How does a small protein grip a long helical surface on which flat patches of alanine and a few hydrophobic side chains lie among charged and polar groups? It has to cover the nonpolar stretches while leaving the charges with a partner or with water. That is the problem this bacterial TolC family protein poses to a 79-residue minibinder with two helices.

The target sequence: MVTPQGIENRLVALSKEVDESHQFLESAEYKYHTAKASYEIAIAQARLSFAGEKFRVQDVQDQALLICKDKYEALNVAEATVKAARANATRIRTQVDIARSIGTSVRASLEM

The starting binder: MSKAKKIFEKIEEAWKKVNSQFEAAQKLVDEMEEAAEDGGGPGSFDKTMKLAKELDEIADEMDEQTEVIKKLLEELDSL

Modelled complex:
């Protein structure tokens, strides 16, 4: 049976999950911005190393990507992780909304 | 069965789906960290990029389920 005390206990537990989801998101966003900046600088430097009229634009881009393979990998991992962290923050917020909706229903039942 | 109870059952079903999707997302993060730490064995880059794409897709699926729940909560509020 769902009780007001049970809902309050759930809301207290969710407060910790909210904090944890926020910390996860902040950490992921920091890593993403760092990885993006590192990649953008590295790719620009790599492209400049091919400065000359011998190379096609696409060939330069392909070679620069190969040079910066590790940073490109880190950027893609960080980007996917940010997206998952945002989805988790939404998941936790939705849990709070469910708990509040249950609480409203329980309170209305008791007032009858 | 009341309309409110039916809506809560749908919320519970969607809730179970999004939790399962989050567990899969956590596993993918762990796998990506292990792949990067492994030091780039053959195919490590391709594996890591594939895992990142899968994580991106799971994040989209999680957002779809939380949107379903939001709409169900709006229906509940309108009762």
């Amino acid at each position: 049976m769902v009780t007001p005390q049970g809902i309050e206990n759930r809301l207290v537990a969710l407060s910790k999950e909210v904090d944890e989801s926020h910390q996860f998101l902040e950490s992921a966003e920091y890593k993403y911005h760092t990885a993006k900046a590192s990649y953008e600088i590295a790719i620009a430097q790599a492209r400049l190393s091919f400065a000359g009229e011998k190379f096609r634009v696409q060939d330069v881009q392909d070679q620069a990507l190969l040079i910066c393979k590790d940073k490109y990998e880190a950027l893609n991992v960080a980007e996917a992780t940010v997206k998952a962290a945002r989805a988790n923050a939404t998941r936790i917020r939705t849990q709070v909304d469910i708990a509040r909706s249950i609480g409203t229903s329980v309170r209305a039942s008791l007032e009858m | 069965m009341s309309k409110a109870k039916k809506i809560f059952e749908k919320i519970e079903e969607a809730w179970k789906k999004v939790n399962s999707q989050f567990e899969a997302a956590q596993k993918l993060v762990d796998e990506m960290e292990e792949a990067a730490e492994d030091g780039g064995g053959p195919g490590s880059f391709d594996k890591t990029m594939k895992l990142a794409k899968e994580l991106d897709e799971i994040a989209d699926e999680m957002d779809e389920q939380t949107e379903v729940i939001k709409k169900l909560l709006e229906e509940l509020d309108s009762l």

Every structure and outcome here comes from computation, and none has been measured. Each variant is made from, and compared with, the best design so far, called the reference.

## Three polar replacements

What happens with W15S in helix 1, plus D60Q and M62Q in helix 2? Predicted affinity falls. Ser15 hydrogen-bonds to the target's Gln95, where tryptophan offered a broad face, and Gln60 gives up the salt bridge to target Lys83. Gln62 bonds to the backbone of target Ala87 but leaves neighbouring Asn88. The new bonds apparently do not repay the losses, though no single mutation can be blamed.

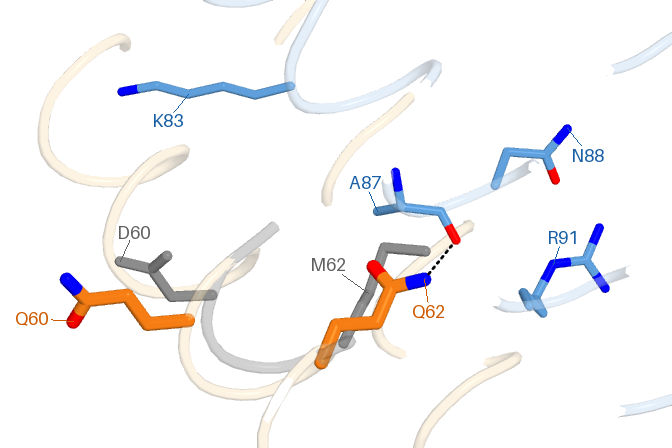
M62Q and D60Q, with old side chains gray and new ones orange, beside target Lys83, Ala87, Asn88 and Arg91 in blue. In every panel, a dashed line is a polar contact in that particular model; the text follows the consensus of the predictions, so the two can differ.

## Glycine at position 45

What does F45G do in helix 2? This variant is expected to be a far weaker binder. Phe45 rests against the target's Lys69 and Glu73, and with glycine there the binder cannot be placed reliably. Glycine removes the side chain and tends to loosen helices, and either effect could matter.

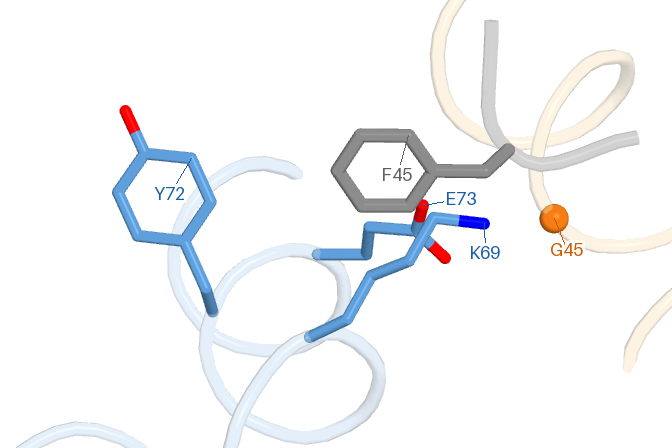
F45G beside target Lys69, Tyr72 and Glu73.

## Three aliphatic replacements

How do N19I, F22L and D60A fare together? Predicted affinity falls sharply. Ile19 cannot keep asparagine's hydrogen bond to the target's Arg91, and Ala60 cannot pair with target Lys83. Leu22 retains the ring's partners, but the binder shifts. Leaving two charged groups less well satisfied is a plausible cost.

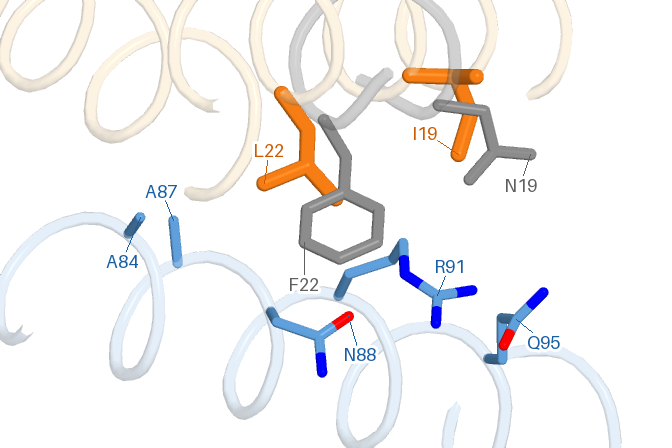
F22L and N19I near target Ala87, Asn88, Arg91 and Gln95.

## Leucine at position 63

What about D63L, midway along helix 2? The result is expected to be a weaker binder. Leucine keeps aspartate's contact with the target's Ala87 and adds Thr90, while the binder's Phe8 loses target Ile102. The local contacts do not explain the decline.

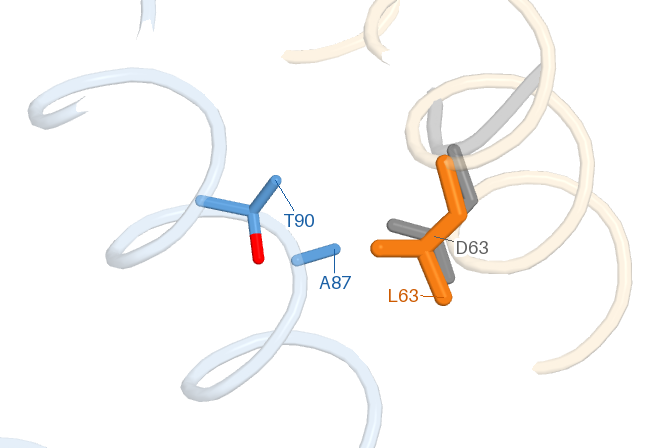
D63L next to target Ala87 and Thr90.

## Tyrosine at position 70

Where does K70Y, farther along helix 2, take the design? Predicted affinity rises, and this variant becomes the reference. Lysine only grazes the target's Thr90 and Thr94, whereas tyrosine lies against Thr94 and Asp97 and hydrogen-bonds to the latter. A ring with a polar tip seems well suited to a threonine beside a carboxylate. The binder also resettles, bringing its Val29 and Met32 onto target Ala80, so the benefit may not be wholly local.

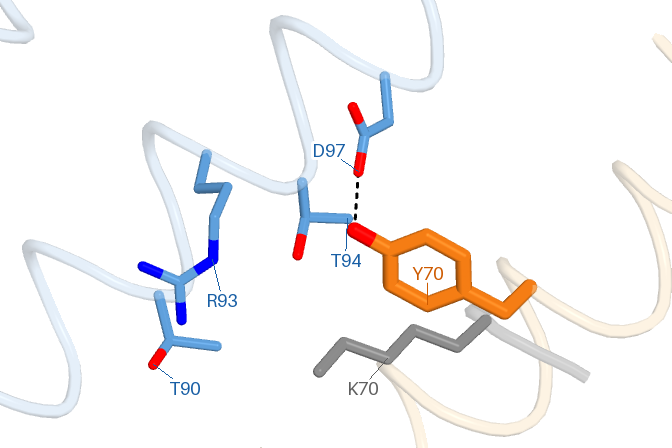
K70Y among target Thr90, Arg93, Thr94 and Asp97.

## Isoleucine at position 8

Does F8I, early in helix 1, make a difference? Predicted affinity holds about level, so Phe8 stays. Isoleucine still meets the target's Ile102 but misses Ser105, and the binder's Asp77 gains a hydrogen bond to target Ser101. A smaller hydrophobic group appears adequate here.

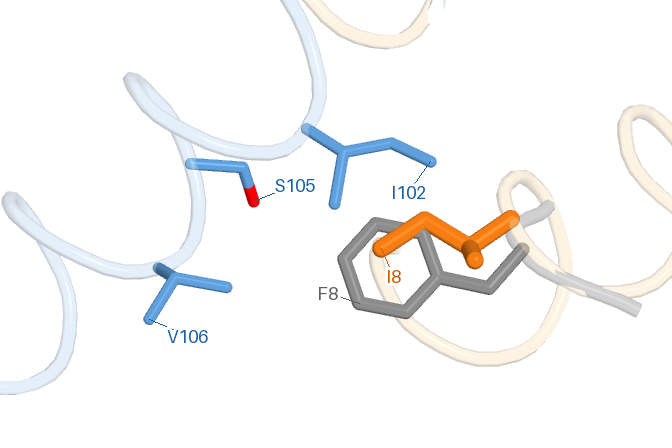
F8I facing target Ile102, Ser105 and Val106.

## Positions 32, 48 and 66

What follows from combining M32L, T48Y and T66N? A weaker binder is expected. Leu32 holds the target's Val77 but loses Ala80, and Tyr48 touches target Glu73 without threonine's hydrogen bond. Asn66 adds a bond to the backbone of target Ala87, yet the binder moves and its Val29 loses contact. Any of these changes could contribute.

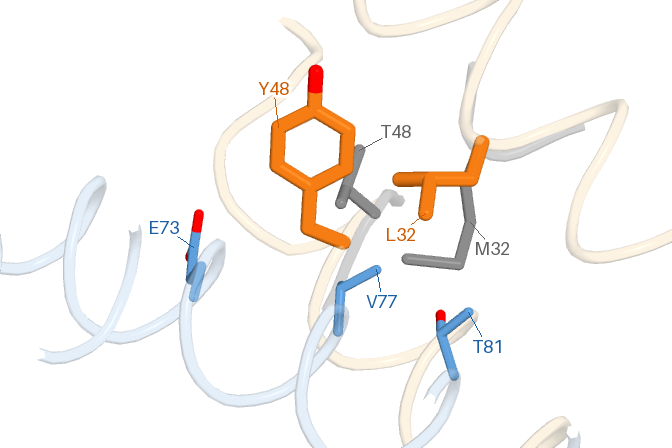
T48Y and M32L near target Glu73, Val77 and Thr81, with the old binder laid onto the new pose.

## Lysine at position 52

How does the design respond to A52K in helix 2? Predicted affinity is essentially unchanged, and the reference stands. Alanine has no lasting partner, while lysine reaches the target's Asn76 and forms a salt bridge with Glu79. Far away, the binder's Leu76 slips off target Ile102 and Ser105. The changes may cancel, or an exposed ion pair may simply be worth little.

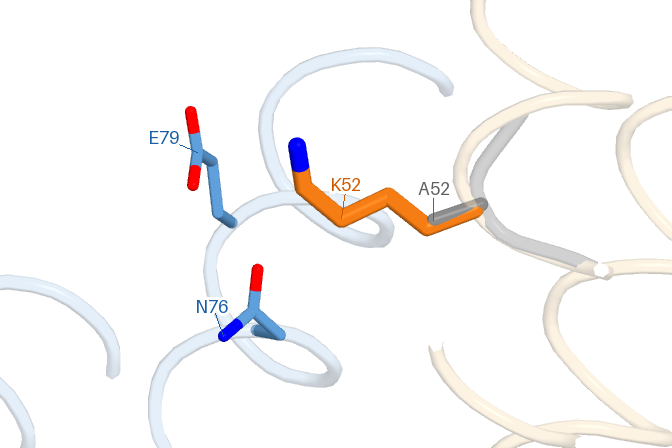
A52K alongside target Asn76 and Glu79.

## Both ends of helix 2

What if F45Y, T48R and L76Y come together? The variant is expected to bind about as well as the reference and is not kept. Tyr45 stays on the target's Lys69, and Arg48 replaces a hydrogen bond to target Glu73 with a salt bridge. Tyr76 bonds to target Ser105 but gives up Ile102. With the binder shifting too, this looks like an even trade.

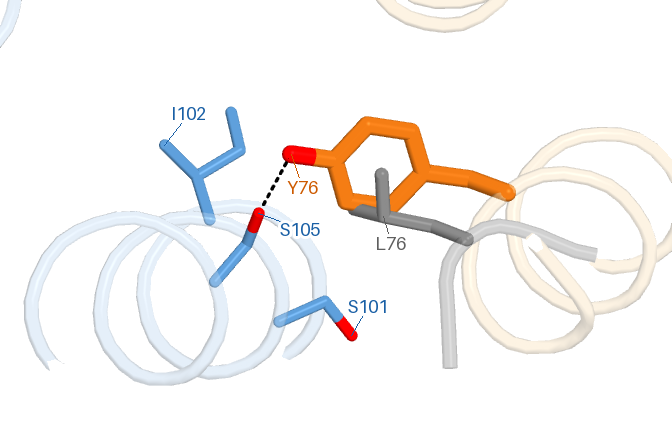
L76Y beside target Ser101, Ile102 and Ser105.

## Arginine at position 35

And A35R, late in helix 1? Predicted affinity falls steeply. Alanine just brushes the target's Glu73, and arginine finds no stable partner despite its complementary charge. Along the same helix, Trp15, Val29 and Met32 lose target Arg91, Thr81 and Val77, respectively. Perhaps the long side chain disturbs the seating of helix 1.

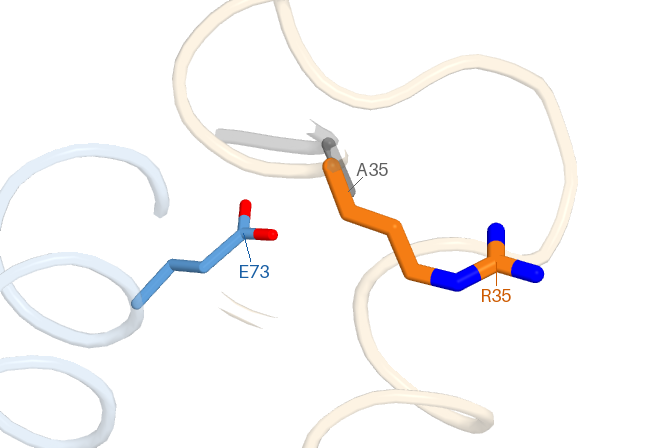
A35R near target Glu73.

## Positions 15, 52 and 73

What do W15E, A52K and L73I produce together? This variant is expected to be a stronger binder, and all three mutations join K70Y in the reference. Glu15 keeps tryptophan's contacts with the target's Gln95 and Ile98 while releasing Arg91 and Thr94. Lys52 pairs with target Glu79 and hydrogen-bonds to Asn76. Ile73 retains target Asp97 and Ile98 and adds Ser101, and the binder's Asn19 gains a bond to target Gln95.

Since A52K alone makes little difference, the gain presumably involves the other mutations or the combination.

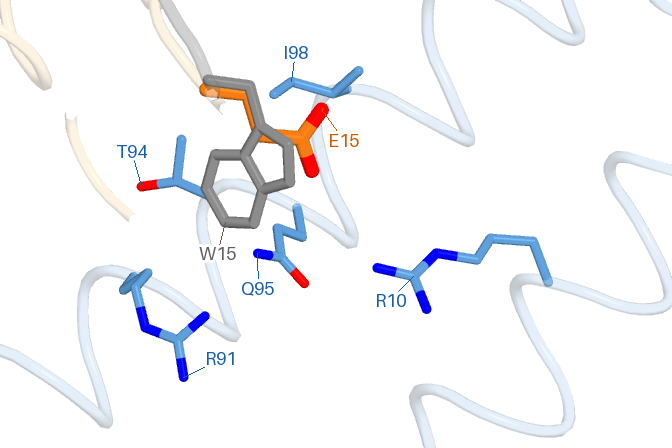
W15E among target Arg10, Arg91, Thr94, Gln95 and Ile98.

## The loop and both helices

What is the effect of Q26M, G39S and V68I? Predicted affinity hardly moves, and none is carried forward. Met26 settles against the target's Phe24, which glutamine only skims. In the loop, Ser39 makes new hydrogen bonds to target Lys69 and Asp70, while position 68 remains out of steady contact. The cost of ordering flexible groups may offset these additions.

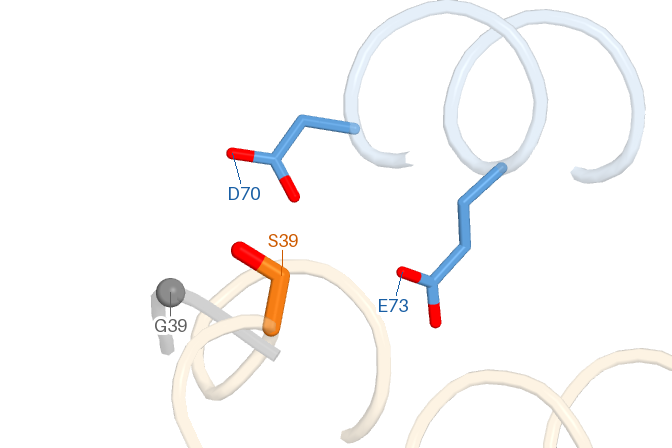
G39S near target Asp70 and Glu73, with the old binder superimposed on the new pose.

## Lysine at position 33

Does the charge reversal E33K in helix 1 matter? The variant is expected to be neither stronger nor weaker as a binder, so Glu33 remains. Glutamate lies at the fringe of the target's Val77 and Thr81, and lysine leans on that valine. Neither forms a salt bridge, which may explain the indifference to charge.

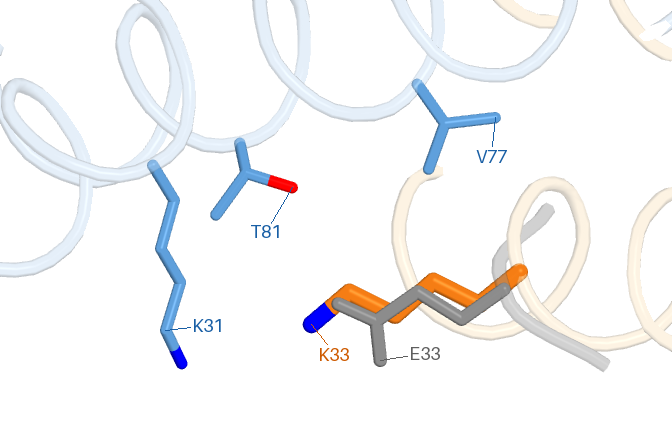
E33K with target Lys31, Val77 and Thr81.

## Along helix 1

How does the binder take F22Q, V29P and E33I? Predicted affinity stays much the same, leaving the reference in place. Gln22 preserves contact with the target's Asn88 and Arg91 and adds hydrogen bonding to the target backbone. Pro29 extends to target Ala80 and Ile33 meets target Val77, but the binder's Ser44 and Thr48 lose their bonds to target Glu73. Proline usually strains a helix, so gains may be masking costs.

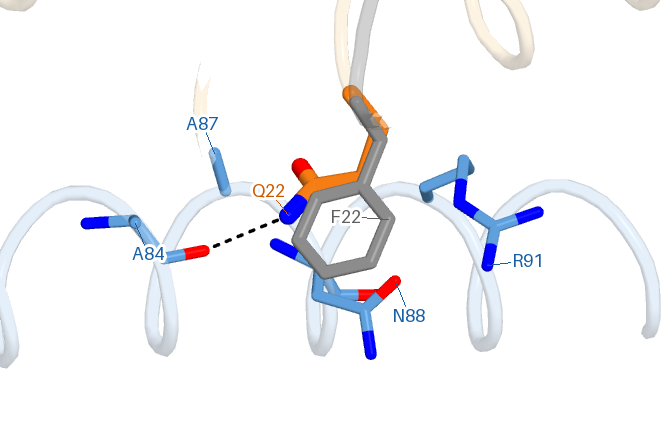
F22Q facing target Ala84, Ala87, Asn88 and Arg91.

## Aspartate at position 45

What comes of F45D in helix 2? There is no clear change in predicted affinity, and Phe45 is retained. Aspartate loses the target's Tyr72 but still touches Lys69 and Glu73, bonding to that glutamate through its own backbone despite their like charges. The ring is therefore dispensable in this reference. The contrast with glycine could reflect having a side chain at all, or support from the mutations adopted since.

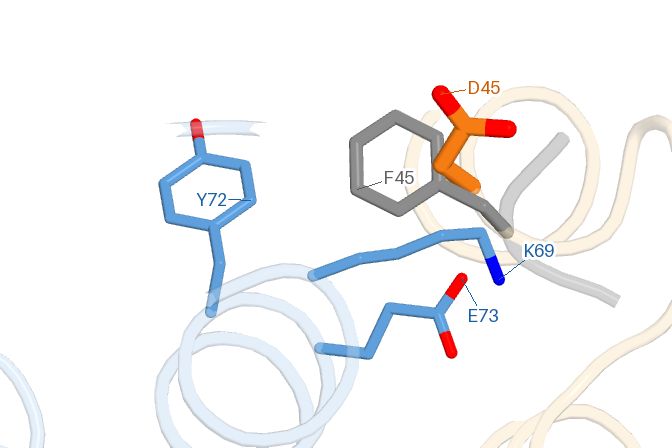
F45D beside target Lys69, Tyr72 and Glu73.

## Three smaller side chains

Where do E15S, F22I and M32A in helix 1 lead? A much weaker binder is expected. Ser15 scarcely reaches the target's Gln95 and Ile98, and Ala32 loses target Ala80 and most of its contact with Val77. Ile22 still meets target Asn88 and Arg91. Thinner packing along the helix is a likely cause, though the mutations are not tested separately.

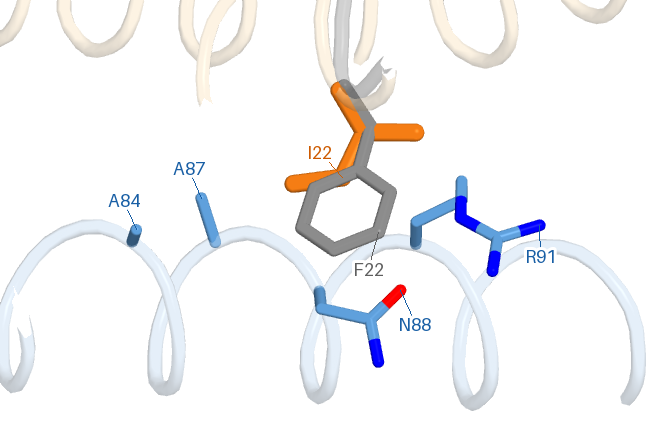
F22I near target Ala84, Ala87, Asn88 and Arg91.

## The resulting design

The best design overall carries W15E, A52K, K70Y and L73I. It has a confidently modelled interface and is expected to be a stronger binder than the start.

Its sequence: MSKAKKIFEKIEEAEKKVNSQFEAAQKLVDEMEEAAEDGGGPGSFDKTMKLKKELDEIADEMDEQTEVIYKLIEELDSL

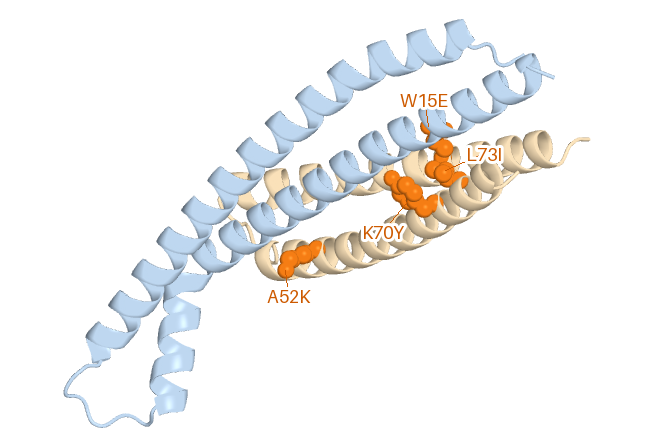
The whole final complex, with the target pale blue, the binder pale orange and side chains that differ from the start as orange spheres.

So what does this target want? The predictions favor contact along both binder helices, with the clearest single gain from tyrosine at 70, against the target's Thr94 and Asp97. Hydrophobic side chains at binder positions 8, 11, 69, 73 and 76 cover the patch around target Ile98 and Ile102, while Met32 covers target Val77 and Ala80. Glu15, Lys52 and Ile73 are favored as a set.

Polar partners complete the modelled interface: the binder's Asn19, Thr48, Lys52 and Asp56 meet the target's Arg91, Glu73, Glu79 and Lys83, respectively. Binder positions 22 and 45 can accept polar replacements that preserve contact, at least in the settings tried.

The predictions disfavor glycine at 45, arginine at 35 and leucine at 63, along with combinations that shrink the contacting side chains of helix 1 or strip away polar partners. An added contact does not by itself raise predicted affinity, so judge each mutation by what happens along the whole interface.